# Recognition of a TlpA family disulfide reductase by a helical minibinder

A tryptophan on a surface loop, just ahead of the active-site cysteines, is the landmark of this site on a TlpA family protein disulfide reductase from Chromatiaceae. The binder is a helical miniprotein of 81 residues. Every structure described here is a prediction, and every binding outcome is inferred from those structures without measurement.

Target sequence: MAAESDALLTPLSDQPEAPDFELAGPDERIYRLADFTGQPLIVNFWATWCPPCRTEMPSMQRAWEQIEAEGIGMMAINVGEDAETVRAFLEQVPVSFPLPLDTDSKVTQRWPMRGLPTTFVVGPEGRLIYKATGEREWDDPALLEQVRALKTR

Starting binder sequence: DKRLEELRKMYEELKELMKKDPKKFPELFNKFFEVVAEELGLDDENREFDMFNLYIAFLRVVKEGGSFEELMKLFKEAISQ

Computed backbone of the complex, before any changes:
């Protein structure tokens, strides 16, 4: 029963449509918001110079190892940096979820955030359901239960 | 102001690092922010917001070929909202 668990993700009461994106990763694969329709998607925004962004990455990886098989997506959209920069970062902080590149920061500026890191949870129908400003322990069971609750049956 | 001259040098170095040696950009950007914060008297309460706004302003000003002074003007405007 999660009725009393502290909410680690802040519900967005208006649940606006998630702004669209089409971004290449450092592996040159293209990631589109529409590719994740039908499942919850964790969308993190980060940059290599951002210390709390770096601090939360290991817990994001631990969460990813649990939820990947459950039909829950995860990605971390890099703000303003190129593929070389992100590849160099990965040598020090290995993660396996997608890292799309918002090289010109235009996607970042359309999403409702005020700082890094900021993470949104997109519901199966493409709406922003939750927001987390600042770092989290992403493999916290209470946090993951908020995301899991968004799954369609 | 010696601090302002230091910041101008760091701004030019940051632009070069983005192009030539991006692995070194994060460390210098963090040092740049610390000196900016000291110059403007910013506290740690809004550190993430301030760093984000400095970074976004940096990306815009560099894209437009702007000066360090234009960067600081944009940054000050952004954090006063």
């Amino acid at each position: 029963m999660a009725a009393e668990s502290d909410a680690l993700l802040t519900p967005l009461s208006d649940q606006p449509e998630a702004p669209d994106f089409e971004l290449a990763g450092p592996d040159e694969r293209i990631y589109r918001l529409a590719d994740f329709t039908g499942q919850p998607l964790i969308v993190n925004f980060w940059a290599t110079w951002c210390p709390p962004c770096r601090t939360e990455m290991p817990s994001m990886q631990r969460a990813w190892e649990q939820i990947e098989a459950e039909g829950i997506g995860m990605m971390a959209i890099n703000v303003g940096e190129d593929a070389e920069t992100v590849r160099a970062f990965l040598e020090q902080v290995p993660v396996s979820f997608p890292l799309p590149l918002d090289t010109d920061s235009k996607v970042t500026q359309r999403w409702p955030m005020r700082g890094l890191p900021t993470t949104f949870v997109v519901g199966p129908e493409g709406r922003l359901i939750y927001k987390a400003t600042g770092e989290r322990e992403w493999d916290d069971p209470a946090l993951l239960e908020q995301v899991r609750a968004l799954k369609t049956r | 102001d010696k601090r302002l001259e230091e910041l101008r040098k760091m701004y030019e170095e940051l632009k070069e690092l983005m192009k030539k040696d991006p692995k070194k950009f994060p460390e210098l950007f963090n040092k740049f922010f610390e000196v900016v914060a000291e110059e403007l008297g910013l506290d740690d309460e809004n550190r993430e917001f301030d760093m984000f706004n400095l970074y976004i302003a940096f990306l815009r000003v560099v894209k437009e070929g702007g000066s360090f002074e234009e960067l600081m003007k944009l940054f000050k405007e952004a954090i006063s909202q």

The tryptophan is the target's W49. Binder helix 2 meets it through P26, F29 and N30, and helix 3 through M51 and Y55. Nearby, the binder's F52 lies against the target loop running from M113 to L116. Substitutions always refer to the binder, and each mutant is made from and compared with the template, the best design up to that point.

## The tryptophan and the R114 loop

Judged against the starting template, Y55H confers essentially no change in predicted binding. The tyrosine rests against the target's W49 and V79 and hydrogen-bonds to the V79 backbone, whereas the shorter histidine keeps only W49. The pose shifts: binder P22 leaves target T85, binder M51 leaves W49, and binder K63 finds a hydrogen bond to the target's T103 backbone. That new bond may offset the losses. The template stays as it is.

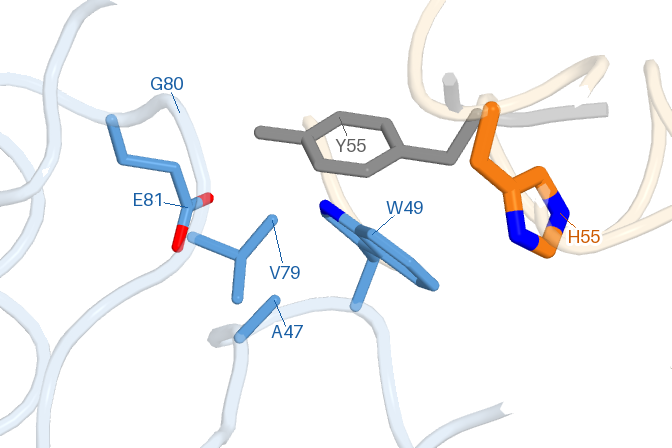
Y55H beside target W49, V79 and G80, with the old side chain in gray, the new one in orange and the target's residues in blue. The close-ups each come from a single predicted structure, whose polar contacts are dashed; a bond that most other predictions lack is treated as absent in the text.

For P26I+M51R+F52A+Y55Q, the call is that predicted binding is sharply down. The complex no longer has a reliable modelled arrangement. In the template, P26, M51 and Y55 all touch the target's W49, while F52 covers the neighbouring loop. Removing two aromatic rings and adding a charge plausibly spoils this largely nonpolar surface, but the mutant cannot show which substitution matters most.

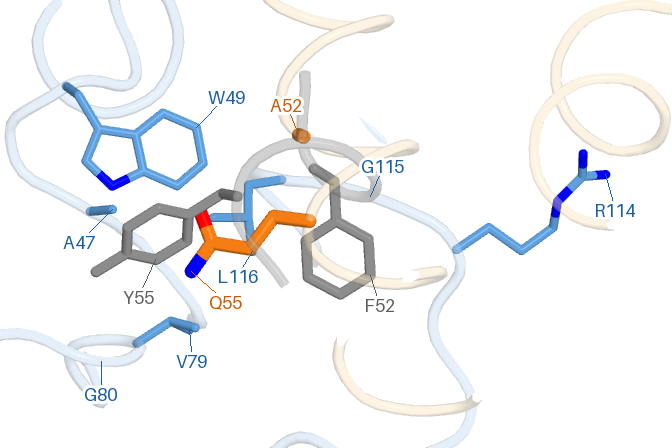
F52A and Y55Q near target W49, V79 and R114 to L116.

For F52A alone, modelled binding deteriorates severely, again without a dependable pose. The phenylalanine ring spreads across the target's T108, M113, R114, G115 and L116, a surface that the methyl group of alanine cannot span. Glycine has no side chain, so G115 probably lets a flat ring approach the loop closely. This loss would be enough to account for the preceding result.

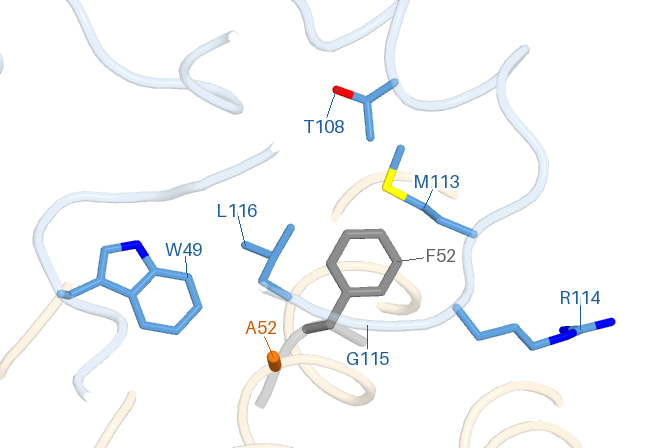
F52A with target T108 and M113 to L116.

F49T on the binder sends predicted binding up relative to the template. The phenylalanine simply leans on the target's R114. Threonine preserves that contact and adds a hydrogen bond to the R114 backbone, which suggests that a small polar group suits this part of the loop better than a large ring. F49T joins the template.

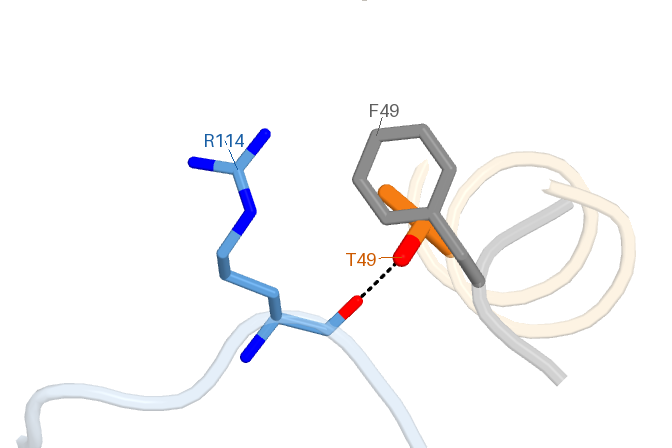
F49T next to target R114.

## The surfaces around G80, G115 and T85

Given L59Y, computed binding drops steeply. The leucine sits against the target's G80, while the tyrosine gives up that contact and lies against D104. A long, rigid ring may not fit where helix 3 passes close to the glycine.

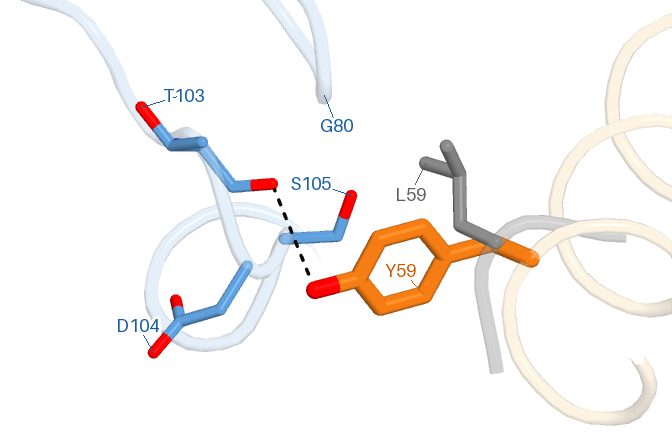
L59Y among target G80, D104 and S105.

Compared with the template, F52W confers greatly diminished predicted binding. Tryptophan touches the same target residues as phenylalanine, T108 and M113 through L116, so the contacts do not explain the loss. Taken with F52A, the result suggests a site closely matched to phenylalanine in size and shape.

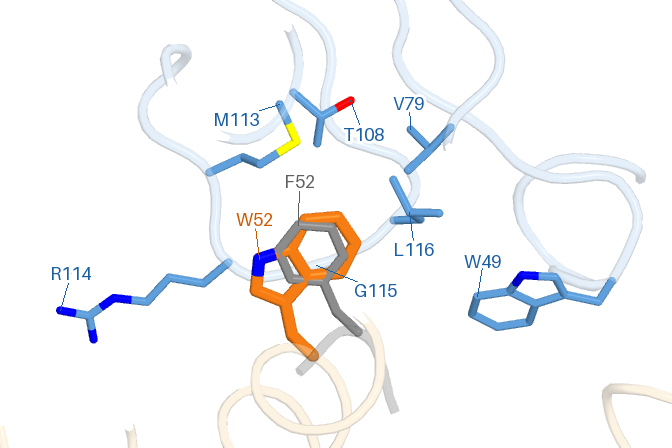
F52W against target T108 and M113 to L116.

The call for P22H is that modelled binding is about flat. Proline touches the target's T85, and histidine retains that contact while also reaching E84. Meanwhile the binder's K23 loses its contact with target A88. Gain and loss may cancel, and the template keeps its proline.

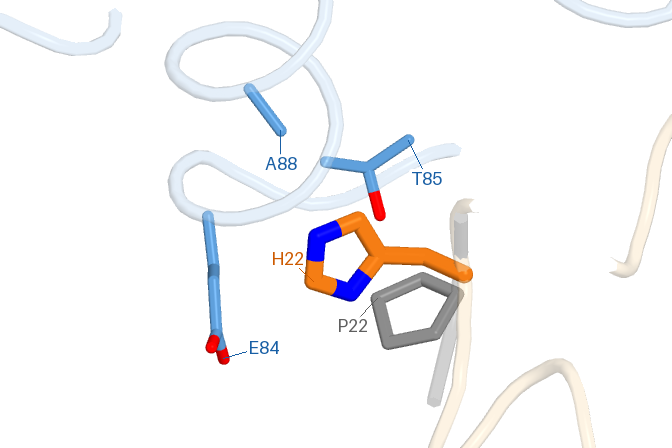
P22H near target E84, T85 and A88.

In the L59F mutant, binding is expected to deteriorate greatly. Leucine's contact with target G80 gives way to a complex with no trustworthy pose. Phenylalanine is tyrosine without the hydroxyl, so the similar outcomes of L59F and L59Y point to ring bulk as the likely difficulty.

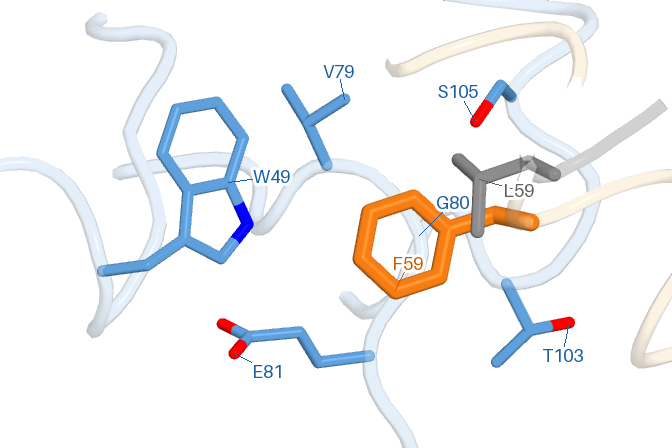
L59F in the vicinity of target V79, G80 and S105.

K23M+N30D+F52M+R60K on the binder takes predicted binding far below the template's. The model cannot place the binder with confidence. In the template, K23 touches target A88, N30 hydrogen-bonds to the W49 backbone, F52 covers the R114 loop and R60 hydrogen-bonds to Q109. Aspartate lacks asparagine's hydrogen-bond donor, and methionine lacks a flat aromatic face. Either could contribute, but their effects cannot be separated from those of the other substitutions.

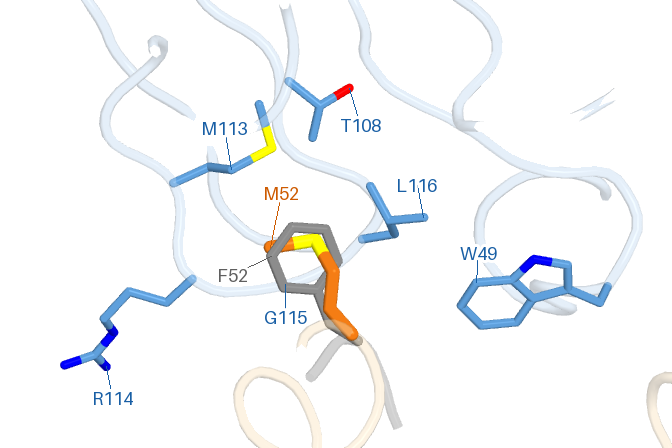
F52M alongside target T108 and M113 to L116.

With P22Y, modelled binding drops a long way. Tyrosine keeps proline's contact with target T85 and extends to A88, which the binder's K23 no longer touches. P22H loses the same K23 contact at no evident cost, so that loss is an insufficient explanation. The larger ring may be harder to accommodate against this target helix.

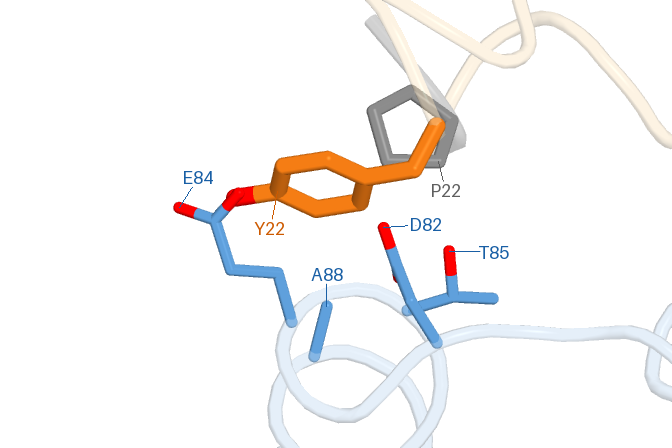
P22Y beside target T85 and A88.

## The faces of helices 2 and 3 together

Against the template, P22V+F29S+F52V+L59F confers much weaker predicted binding. No credible pose emerges. The substitutions remove the binder rings that meet target W49 and the R114 loop, and also alter the contacts with T85 and G80. L59F is very damaging in isolation, so this result says little about the other three.

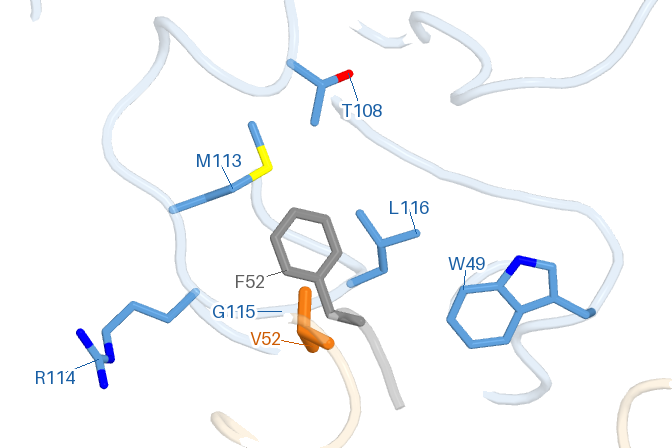
F52V, laid onto the earlier design's pose, with target T108 and M113 to L116.

For K23R+P26I+M51A+Y55H, the computed call is that binding is far down. The binder's placement is again uncertain. K23 normally touches target A88, and the other three original residues all border W49. Y55H alone is tolerated on the starting design, so altering several of the tryptophan's neighbours at once may be the problem, though no single cause is established.

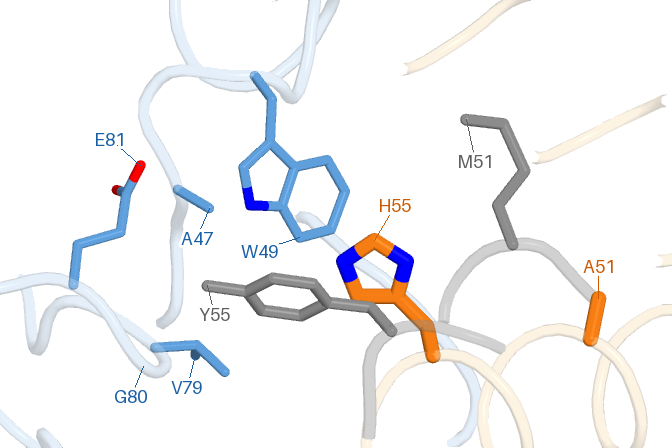
Y55H and M51A around target W49, V79 and G80.

For the K23R+Y55W+I56L+L59T mutant, predicted binding improves. Like the tyrosine it replaces, W55 touches target W49 and hydrogen-bonds to the V79 backbone, but its broader ring now lies over G80 and E81 rather than against V79. The other new side chains make only glancing contact with the target: R23 near A88, E91 and Q92, L56 near V79 and S105, and T59 near G80 and S105. Their predecessors sit more firmly on A88, Q109 and G80, respectively.

The binder's K63 also no longer lies close to the target's K106, easing a likely repulsion between positive charges. A larger ring at 55 with a smaller neighbour at 59 is a plausible fit, but no substitution here is tested alone. All four enter the template.

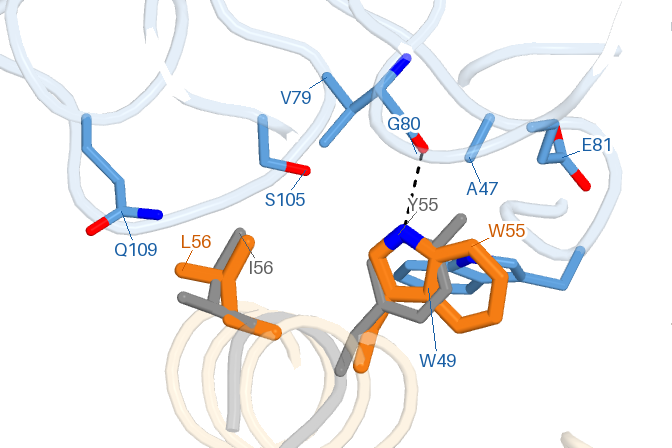
Y55W and I56L with target W49, V79, G80, E81, S105 and Q109.

## The borders of the site, from P51 to Q109

N30Q on the binder brings predicted binding down from the template's level. Both amides hydrogen-bond to the backbone of target W49, and glutamine additionally touches the target's P51. The contacts alone do not account for the decline, although a longer, more flexible side chain may pay more to hold the same bond. N30 stays.

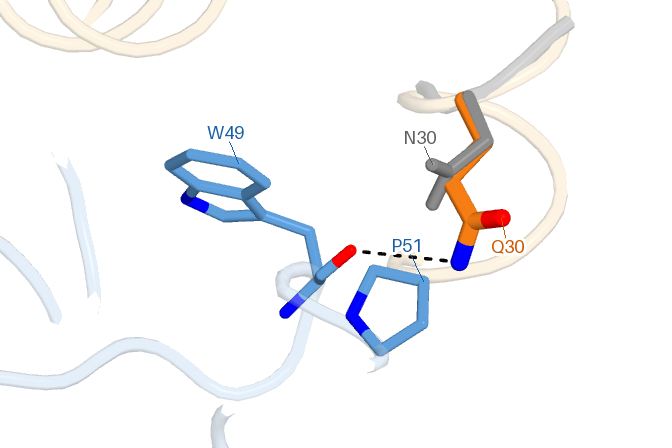
N30Q at target W49 and P51.

Given E48Y, modelled binding rises. The glutamate only brushes the target's R114, G115 and L116. Tyrosine settles against that stretch and continues to P117 and T133, forming hydrogen bonds with T118 and with the backbone at G115 and P117. The gain probably comes from pairing a ring that covers the loop with a hydroxyl that can both donate and accept hydrogen bonds. E48Y is carried into the template.

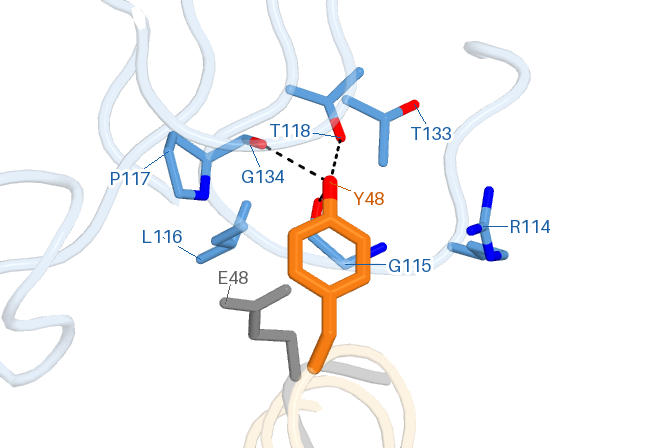
E48Y along target R114 to T118 and T133.

Judged against this template, L56F confers diminished predicted binding. Leucine only grazes the target's V79, S105 and Q109, whereas phenylalanine presses against these and T108. Binder R23 also gains a salt bridge to target E91. These added contacts do not explain the result, though the ring may crowd its surroundings. L56 is retained.

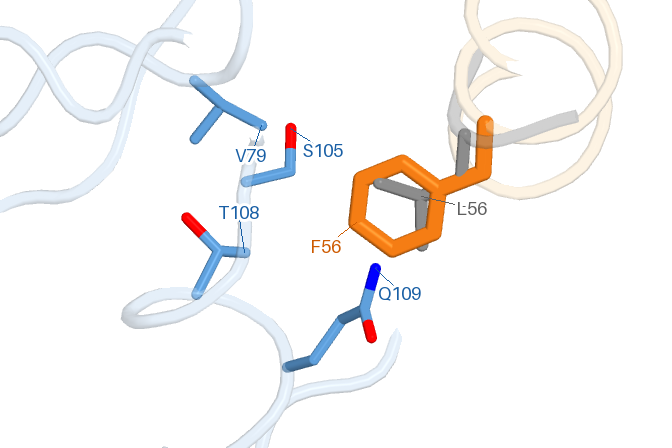
L56F among target V79, S105, T108 and Q109.

## The assembled interface

The best design overall carries K23R+E48Y+F49T+Y55W+I56L+L59T. It is predicted to bind far better than the starting design, and its interface is modelled with confidence.

Final binder sequence: DKRLEELRKMYEELKELMKKDPRKFPELFNKFFEVVAEELGLDDENRYTDMFNLWLAFTRVVKEGGSFEELMKLFKEAISQ

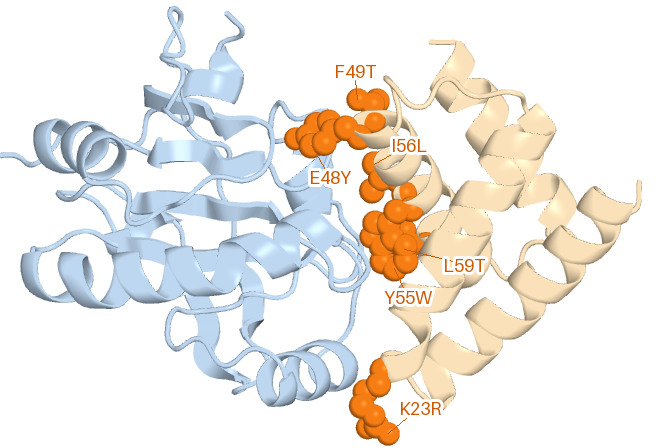
The whole final complex, with the target in pale blue, the binder in pale orange and the side chains that differ from the start as orange spheres.

## What the target asks of a binder

The predictions favor a largely nonpolar enclosure for the target's W49, built from binder P26, F29, M51 and W55, with the short amide of N30 bonding to its backbone. Position 55 is well served by an aromatic side chain that can also hydrogen-bond to the V79 backbone, although tryptophan's advantage appears only in combination. At the edge, binder P22 and R23 rest on target T85 and A88.

Along the target's R114 loop, the models favor phenylalanine at binder position 52, a small hydrogen-bonding threonine at 49 and a tyrosine at 48 that reaches T118. Much of this recognition uses the target's backbone.

The predictions argue against alanine or tryptophan at 52, aromatic rings at 59, phenylalanine at 56, tyrosine at 22, glutamine at 30 and stripping several of the side chains around target W49 at once. Added contact is no guarantee of better predicted binding, and the modelled gains all come with new or preserved hydrogen bonds to the target's loops and their adjoining strands.